# Reading side-chain replacements in a minibinder for a Bacteroidaceae alpha-amylase

The target is an alpha-amylase from Bacteroidaceae, possibly just one domain of it. Its binding site lies mostly on beta strands, where hydrophobic and aromatic side chains mix with polar and charged ones.

Target sequence: MSENKTVKYHIPEQGIYLYARTSDGKTEMIVLNSTDKEQVLPSQHYNALTQDSKEGTIITTGKKVNFTQNLTIPANRSLIIEF

The binder has 90 residues and meets this site with helix 1, helix 5 and the loop that follows.

Starting binder: GLSPEKKEQVKWMKNQLKSKKMRKLFRRFLRRNRRRISRILRRNGVSSKLVIRAEKAGRKFLEKFVKRAVKASSQLGDMFSRFMTDHQDQ

Backbone model:
């Protein structure tokens, strides 16, 4: 039985909800932008969820994300990043 | 009520449900996963008949359904958010 962990974080001023779930040694971080404005997250805003990981992959595009970089989330969109 | 985090998640889901295409995909998703969703609802004291109604519902009931489901279970909130994220461009 795999251990499942969910770490949740809310940035209410930006309308950002993010969480991560680990299953079978893989973590998915989901970042939701509930506003009609593009939002930019510096790594300080999401590093609690990535912890010691250095990069991940946006599962919908296959693009790599370095966890020292800003994350840009388009208006009313979301990202799923696997690591 | 709902925690601030769950309120934000529900707000985001309602935004996705403004799209007719997303509503069609979401209803199909509910039908294909009816058994699992019903089980989770029942375990949380919510009538499992709500998912059966949601499979045929318009926007207003779908919005009420996602709010009720997220309130009942973080597992459903995460499941629905992942689905809508995967299909935003479909």
């Amino acid at each position: 039985m795999s251990e499942n962990k969910t770490v949740k974080y809310h940035i209410p001023e930006q309308g950002i909800y993010l969480y991560a779930r680990t299953s079978d040694g893989k973590t998915e971080m989901i970042v939701l932008n509930s506003t009609d404005k593009e939002q930019v997250l510096p790594s300080q805003h999401y590093n609690a969820l990535t912890q010691d990981s250095k990069e991940g992959t946006i599962i919908t595009t296959g693009k790599k994300v370095n966890f020292t970089q800003n994350l840009t989330i388009p208006a009313n969109r979301s990202l799923i990043i696997e690591f | 009520g709902l925690s601030p985090e769950k309120k934000e998640q529900v707000k985001w889901m309602k935004n996705q449900l403004k799209s007719k295409k997303m509503r069609k995909l979401f209803r199909r998703f509910l039908r294909r996963n009816r058994r699992r969703i019903s089980r989770i609802l029942r375990r949380n004291g919510v009538s499992s008949k709500l998912v059966i109604r949601a499979e045929k519902a318009g926007r207003k009931f779908l919005e009420k359904f996602v709010k009720r489901a997220v309130k009942a279970s973080s597992q459903l909130g995460d499941m629905f958010s992942r689905f809508m994220t995967d299909h935003q461009d479909q």

All structures and binding effects here, however plausible, are computed rather than measured. Each step is compared with the parent, meaning the best design so far. Target residues are labelled as such; all others belong to the binder.

## Step 1: Ser81Val, Thr85Lys, Asp86Glu

Consider these helix 5 replacements: predicted affinity falls far below the parent's. Thr85 originally hydrogen-bonds to target Ser78 and rests against target Ile80, while Ser81 and Asp86 only graze the surface. The variant has no reliable placement, but a long, charged lysine may fit poorly in threonine's spot.

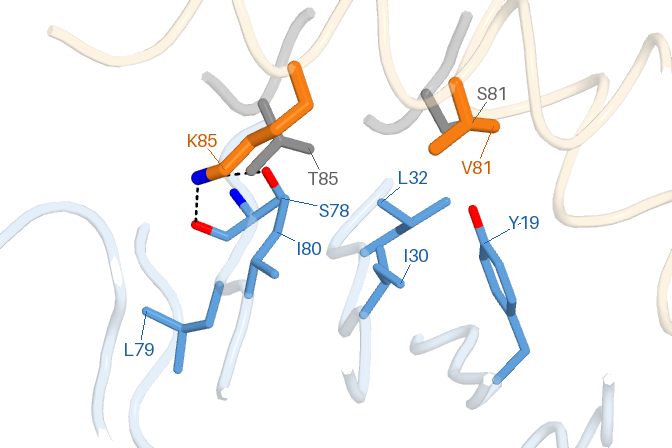
Thr85Lys and Ser81Val near target Tyr19, Leu32, Ser78 and Ile80, with old side chains gray, new ones orange and target residues blue. In every panel, a dashed line is a polar contact in that particular model; the discussion ignores those that don't recur across predictions.

## Step 2: Glu8Ile, Trp12Phe

The predicted effect of this helix 1 pair is favorable. Ile8 gives up glutamate's hydrogen bonds to target His10 and Ser34 and lies against target Gly15, Ile16 and Tyr17, a patch that plausibly suits a nonpolar group. Phe12 keeps tryptophan's packing but loses its bond to the target Arg77 backbone. This variant becomes the parent.

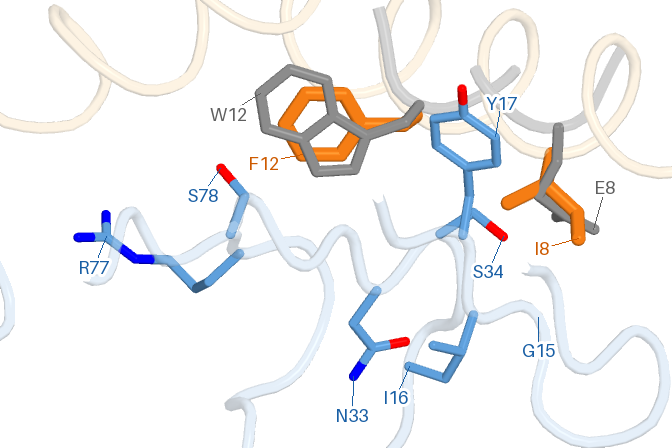
Trp12Phe and Glu8Ile with target Gly15, Ile16, Tyr17, Ser34 and Arg77.

## Step 3: Phe12Ile, Arg82Glu

Predicted affinity after these replacements is sharply reduced, and no convincing complex emerges. Isoleucine removes the ring lying on target Leu32 and Arg77. On helix 5, Arg82 normally forms a salt bridge with target Glu28, which a glutamate would probably repel.

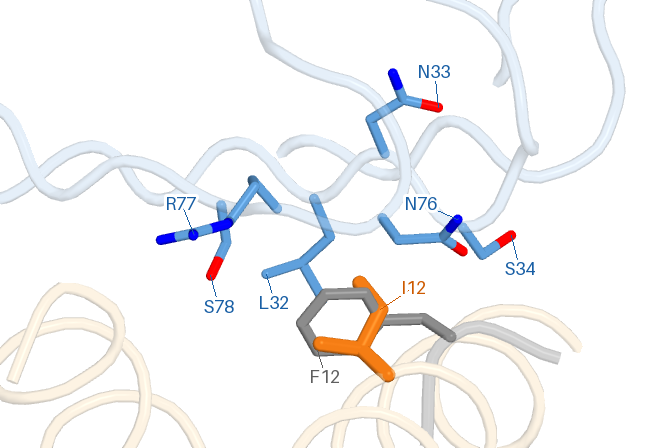
Phe12Ile among target Leu32, Ser34, Arg77 and Ser78.

## Step 4: Lys11Phe, Gln16Ser

These helix 1 replacements make modelled binding much weaker. In the parent, Lys11 touches target Ser34 and Gln16 hydrogen-bonds to the target Asn76 backbone. Serine may be too short for that bond and phenylalanine ill suited to a polar loop, though the variant's position is uncertain.

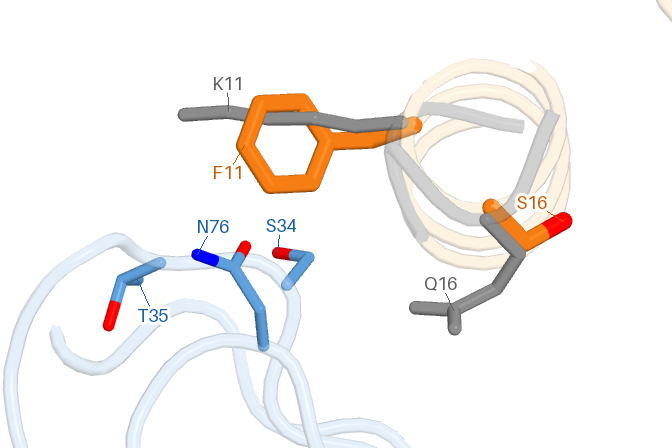
Lys11Phe and Gln16Ser overlaid on the parent's pose, beside target Ser34, Thr35 and Asn76.

## Step 5: Glu5Val, Ile8Thr, Phe12Tyr

Take this helix 1 trio: relative to the parent, computed affinity is lowered. Val5 keeps glutamate's contacts with target His10 and Tyr17. Thr8 and Tyr12 add hydrogen bonds to target His10 and Ser78, respectively, but position 8 leaves target Ile16 and Tyr17. The new bonds may not repay the lost packing.

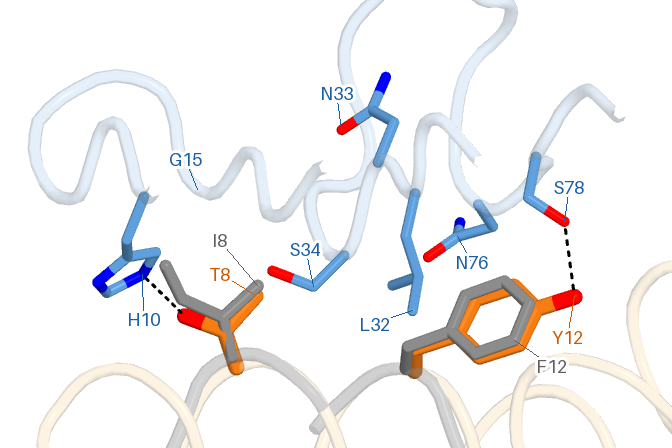
Phe12Tyr and Ile8Thr with target His10, Gly15, Leu32 and Ser78.

## Step 6: Ile8Gln, Ser81Thr

The expected effect of this pair on binding is strongly detrimental. Thr81 touches target Leu32 as serine does. Gln8 bonds to target His10 but leaves target Ile16, and Asp78 loses its salt bridge to target Lys8. A polar group at position 8 again looks like a poor trade.

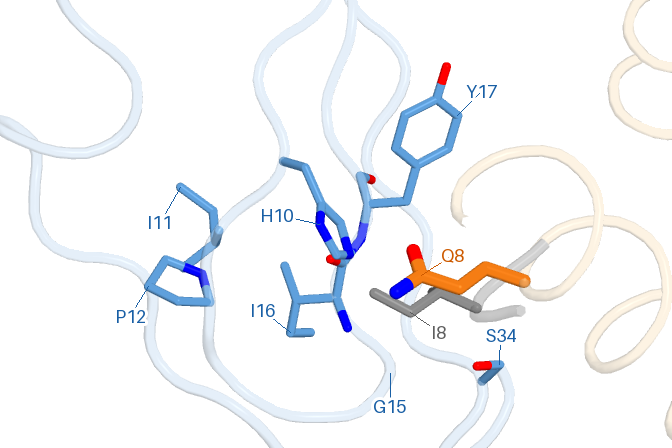
Ile8Gln beside target His10, Gly15, Ile16 and Tyr17.

## Step 7: Thr85Leu, Asp86Trp, Gln88Ser

After these C-terminal replacements, computed affinity is greatly reduced, with no dependable binding geometry. The parent's Thr85 and Gln88 both hydrogen-bond to target Ser78. Leucine's side chain cannot do that, serine may not reach, and tryptophan adds bulk where Asp86 only skims target Ile80.

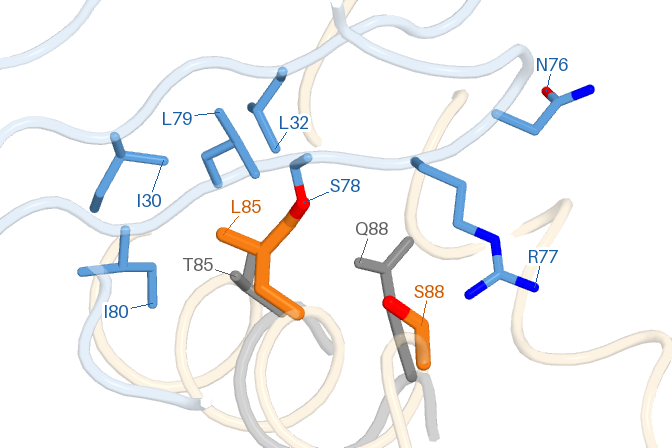
Thr85Leu and Gln88Ser along target Asn76 through Ile80.

## Step 8: Ile8Val, Gln9Gly, Asp89Glu

This set makes predicted binding far weaker and leaves the new contacts unresolved. Ile8 and Gln9 both lean on target Tyr17, so shrinking them probably costs packing, and glycine may loosen helix 1. Glu89 retains the charge with which Asp89 pairs to target Arg77.

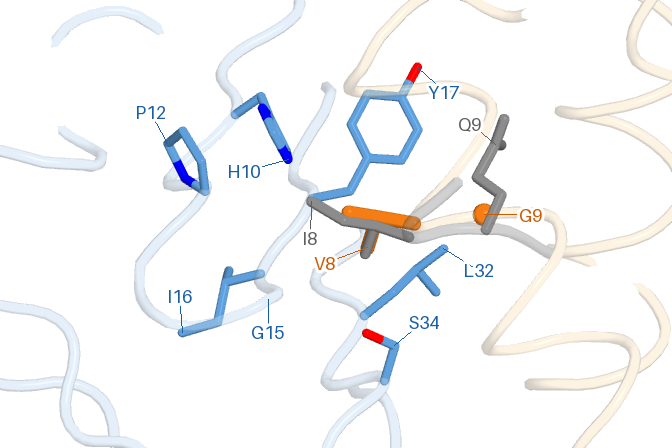
Ile8Val and Gln9Gly near target Gly15, Ile16 and Tyr17.

## Step 9: Glu5Pro, Asp86Leu

Consider this pair: predicted affinity rises above the parent's. Leu86 settles against target Ile59 and Ile80, hydrophobic surface that aspartate hardly uses. Pro5 maintains contact with target His10 and Tyr17 near the start of helix 1, where proline is often tolerated. Both replacements carry forward.

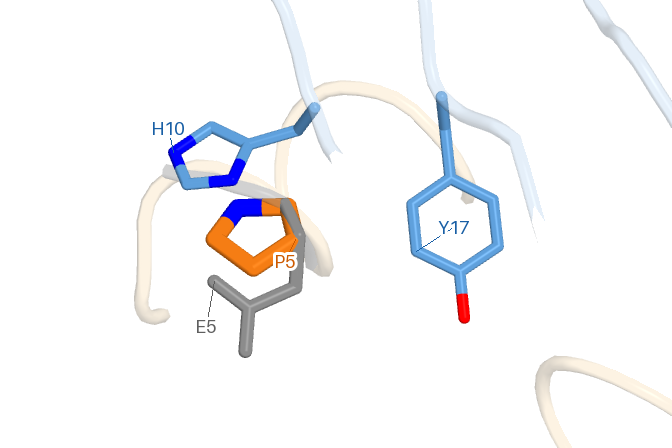
Glu5Pro against target His10 and Tyr17.

## Step 10: Ile8Phe, Phe12Leu

The modelled effect of moving the aromatic ring from position 12 to 8 is severely detrimental. Phe8 reaches further, to target Ile11 and Gln14, but Leu12 loses target Ser34, Arg77 and Ser78. Binder Asn15 and Gln16 also lose bonds to the target backbone, suggesting that helix 1 sits less well.

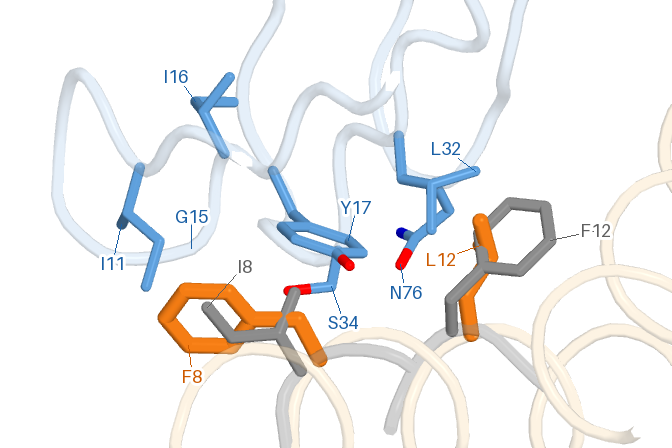
Ile8Phe and Phe12Leu with target Ile11, Tyr17, Leu32 and Asn76.

## Step 11: Arg82Glu, Gln88Gly

Expected affinity after these replacements is much reduced, and the binder cannot be placed with confidence. Charge reversal again removes the partner of target Glu28, while glycine deletes a side chain that lies along target Arg77. Either could contribute.

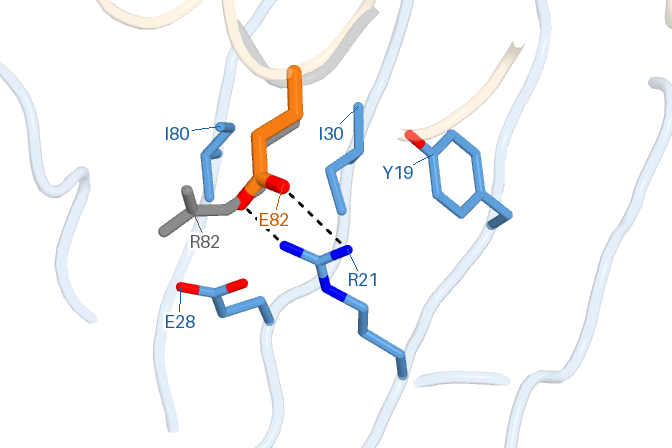
Arg82Glu near target Arg21, Glu28 and Ile30.

## Step 12: Phe12Asp, Gln88Ile

This pair makes computed binding far weaker, without a trustworthy pose. Aspartate puts a charge where phenylalanine covers target Leu32, likely at a desolvation cost. Isoleucine removes the amide from a residue that hydrogen-bonds to the target Ser78 backbone.

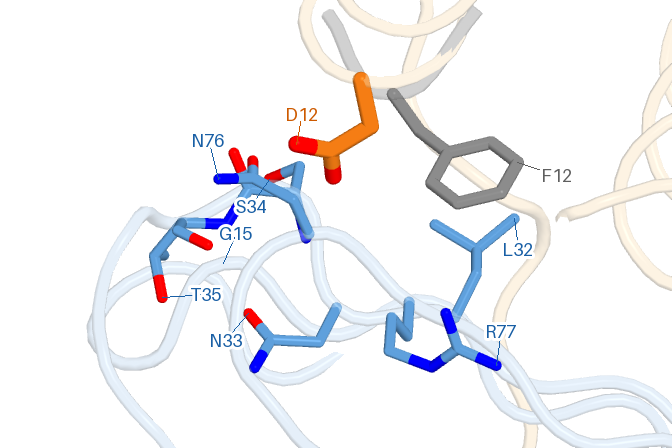
Phe12Asp overlaid on the parent's pose, near target Leu32, Ser34 and Arg77.

## Step 13: Pro5Glu, Asn15Lys, Thr85Ser

Take these three together: predicted affinity is neither clearly raised nor lowered, so the parent stays. Glu5 keeps proline's partners. Lys15 trades hydrogen bonds to target Ser34 and Asn76 for a salt bridge with target Asp36. Ser85 packs less extensively but preserves the bond to target Ser78, perhaps the more important feature.

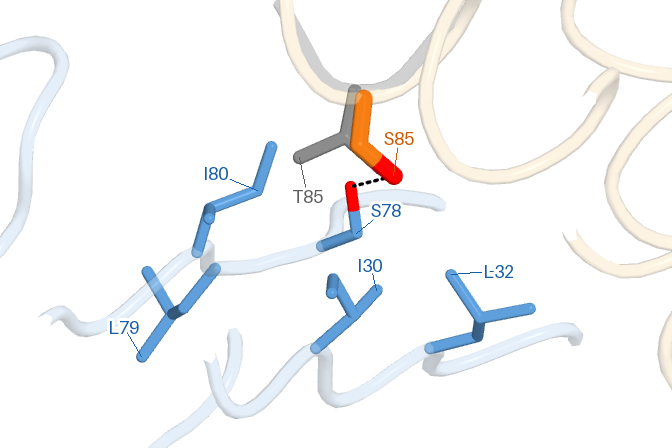
Thr85Ser beside target Ser78, Leu79 and Ile80.

## Step 14: Asp78Ala, Asp89Glu

The predicted effect of replacing both aspartates is detrimental. On helix 5, Ala78 still contacts target Tyr19 but forfeits the salt bridge to target Lys8 and the hydrogen bond to target Tyr17. Position 89 exchanges its salt bridge with target Arg77 for a backbone hydrogen bond. Lost charge pairing is a likely cause.

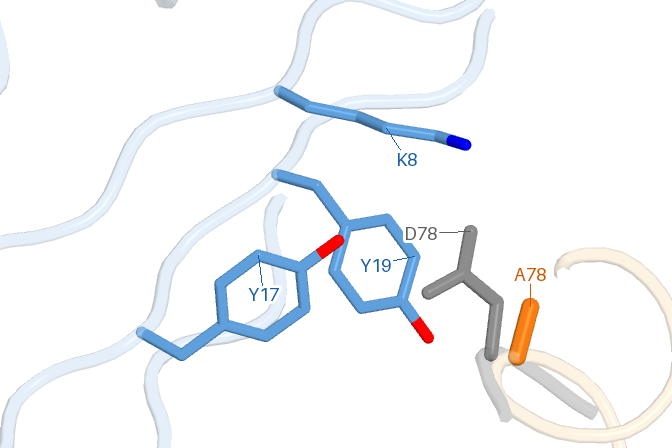
Asp78Ala with target Lys8, Tyr17 and Tyr19.

## Step 15: Pro5Gln, Gln9Val

Modelled affinity after these replacements is essentially unchanged, and neither is kept. Both positions still touch target Tyr17, and Gln5 adds a hydrogen bond to it. This end of helix 1 seems to accept varied chemistry.

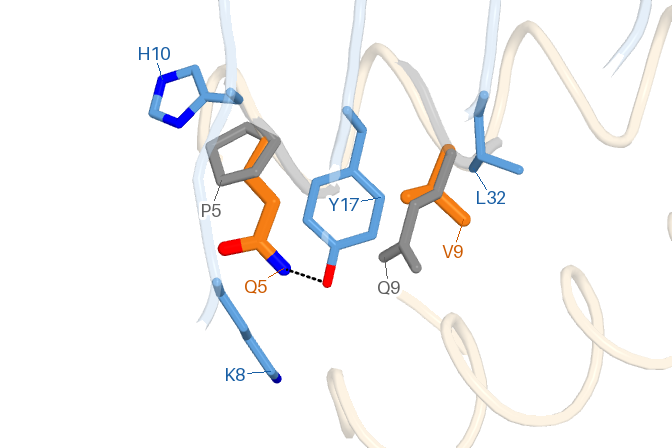
Pro5Gln and Gln9Val near target His10 and Tyr17.

## Step 16: Ile8His, Phe12Ser, Thr85Ile

These replacements make expected binding much weaker. His8 loses target Ile16, Ser12 swaps broad ring packing for a hydrogen bond to target Ser78, and Ile85 keeps its packing but cannot bond to that serine. All three losses may matter.

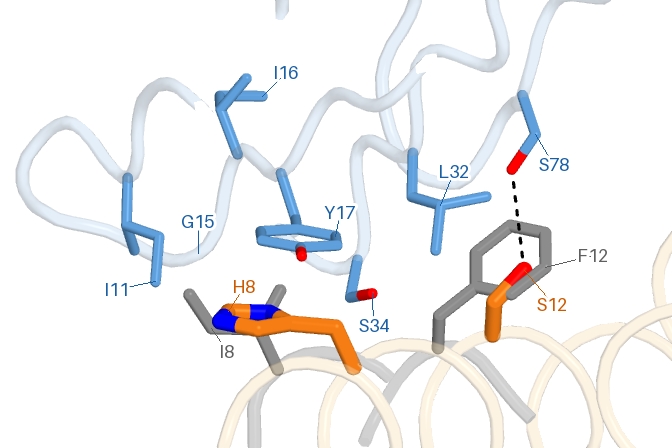
Ile8His and Phe12Ser with target Gly15, Tyr17, Leu32 and Ser78.

## Step 17: Phe12Trp, Asn15His, Asp89Asn

Consider this trio: relative to the parent, predicted affinity is raised. Trp12 keeps phenylalanine's partners and adds hydrogen bonds to the backbone of target Asn76 and Arg77. His15 rests on target Asn76 without asparagine's hydrogen bonds, and Asn89 holds target Arg77 by a hydrogen bond instead of a salt bridge. All three carry forward.

Tryptophan's combination of ring and donor is a plausible reason, which would suggest that Ile8 drives the gain in step 2. Neither replacement is tested alone, however.

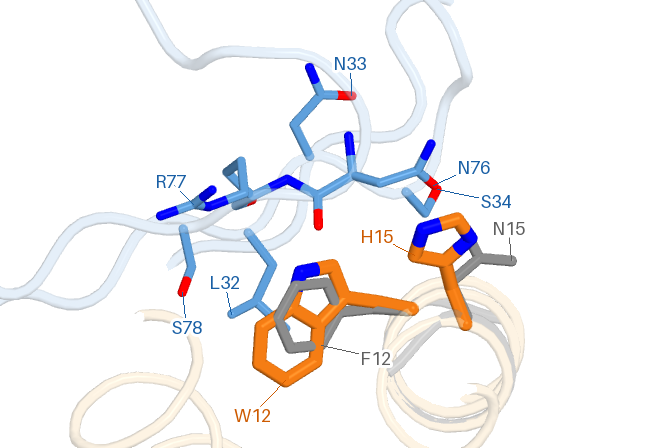
Phe12Trp and Asn15His with target Leu32, Ser34, Asn76 and Arg77.

## Step 18: Gln16Ser, Ser81Asp, Leu86Ala

The computed effect of this set on binding is strongly detrimental. Ser16 loses the target Asn76 backbone, and Ala86 loses target Ile80. Asp81 leaves target Leu32 to engage target Tyr19 and Arg21. The binder shifts, taking Ile8 off target Gly15 and Ile16, so the new polar contacts apparently fail to compensate.

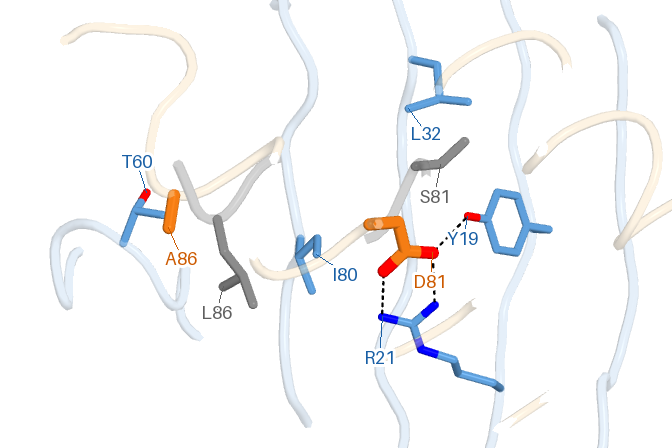
Ser81Asp and Leu86Ala with target Tyr19, Arg21, Leu32, Thr60 and Ile80.

## The resulting design and what the target wants

The best design overall comes from step 17. It ranks far above the start in predicted binding and has a confidently modelled interface. Its net replacements are Glu5Pro, Glu8Ile, Asn15His, Asp86Leu and Asp89Asn, with position 12 back at tryptophan.

Final binder: GLSPPKKIQVKWMKHQLKSKKMRKLFRRFLRRNRRRISRILRRNGVSSKLVIRAEKAGRKFLEKFVKRAVKASSQLGDMFSRFMTLHQNQ

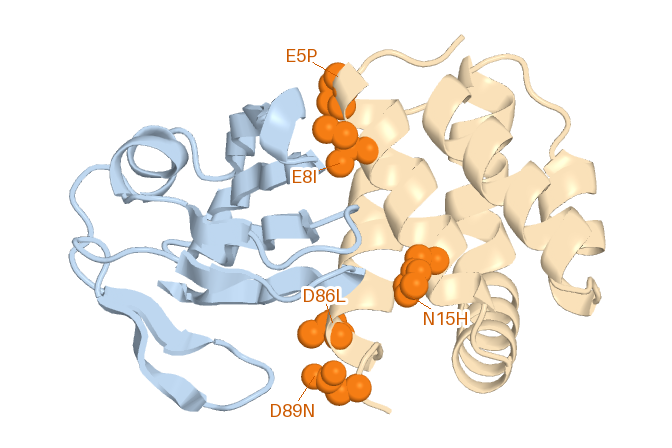
The final complex, with the target pale blue, the binder pale orange and side chains that differ from the start as orange spheres.

Because every step combines replacements, individual preferences are inferences. On helix 1, the predictions favor isoleucine at position 8 against target Gly15 through Tyr17, tryptophan or phenylalanine at 12 over target Leu32, and Gln16 reaching the target Asn76 backbone. Positions 5, 9 and 15 look more permissive.

On helix 5 and the following loop, they favor Asp78 and Arg82 opposite target Lys8 and Glu28, a small serine at 81, and leucine at 86 against target Ile80. A hydroxyl at 85 and glutamine at 88 supply bonds to target Ser78, while asparagine or aspartate at 89 engages target Arg77.

They disfavor polar or aromatic residues at 8, nonaromatic residues at 12, negative charge at 81 or 82, glycine at 9, and shortening Gln16 or Gln88. Above all, they argue against buying a new hydrogen bond at the price of the packing around positions 8 and 12.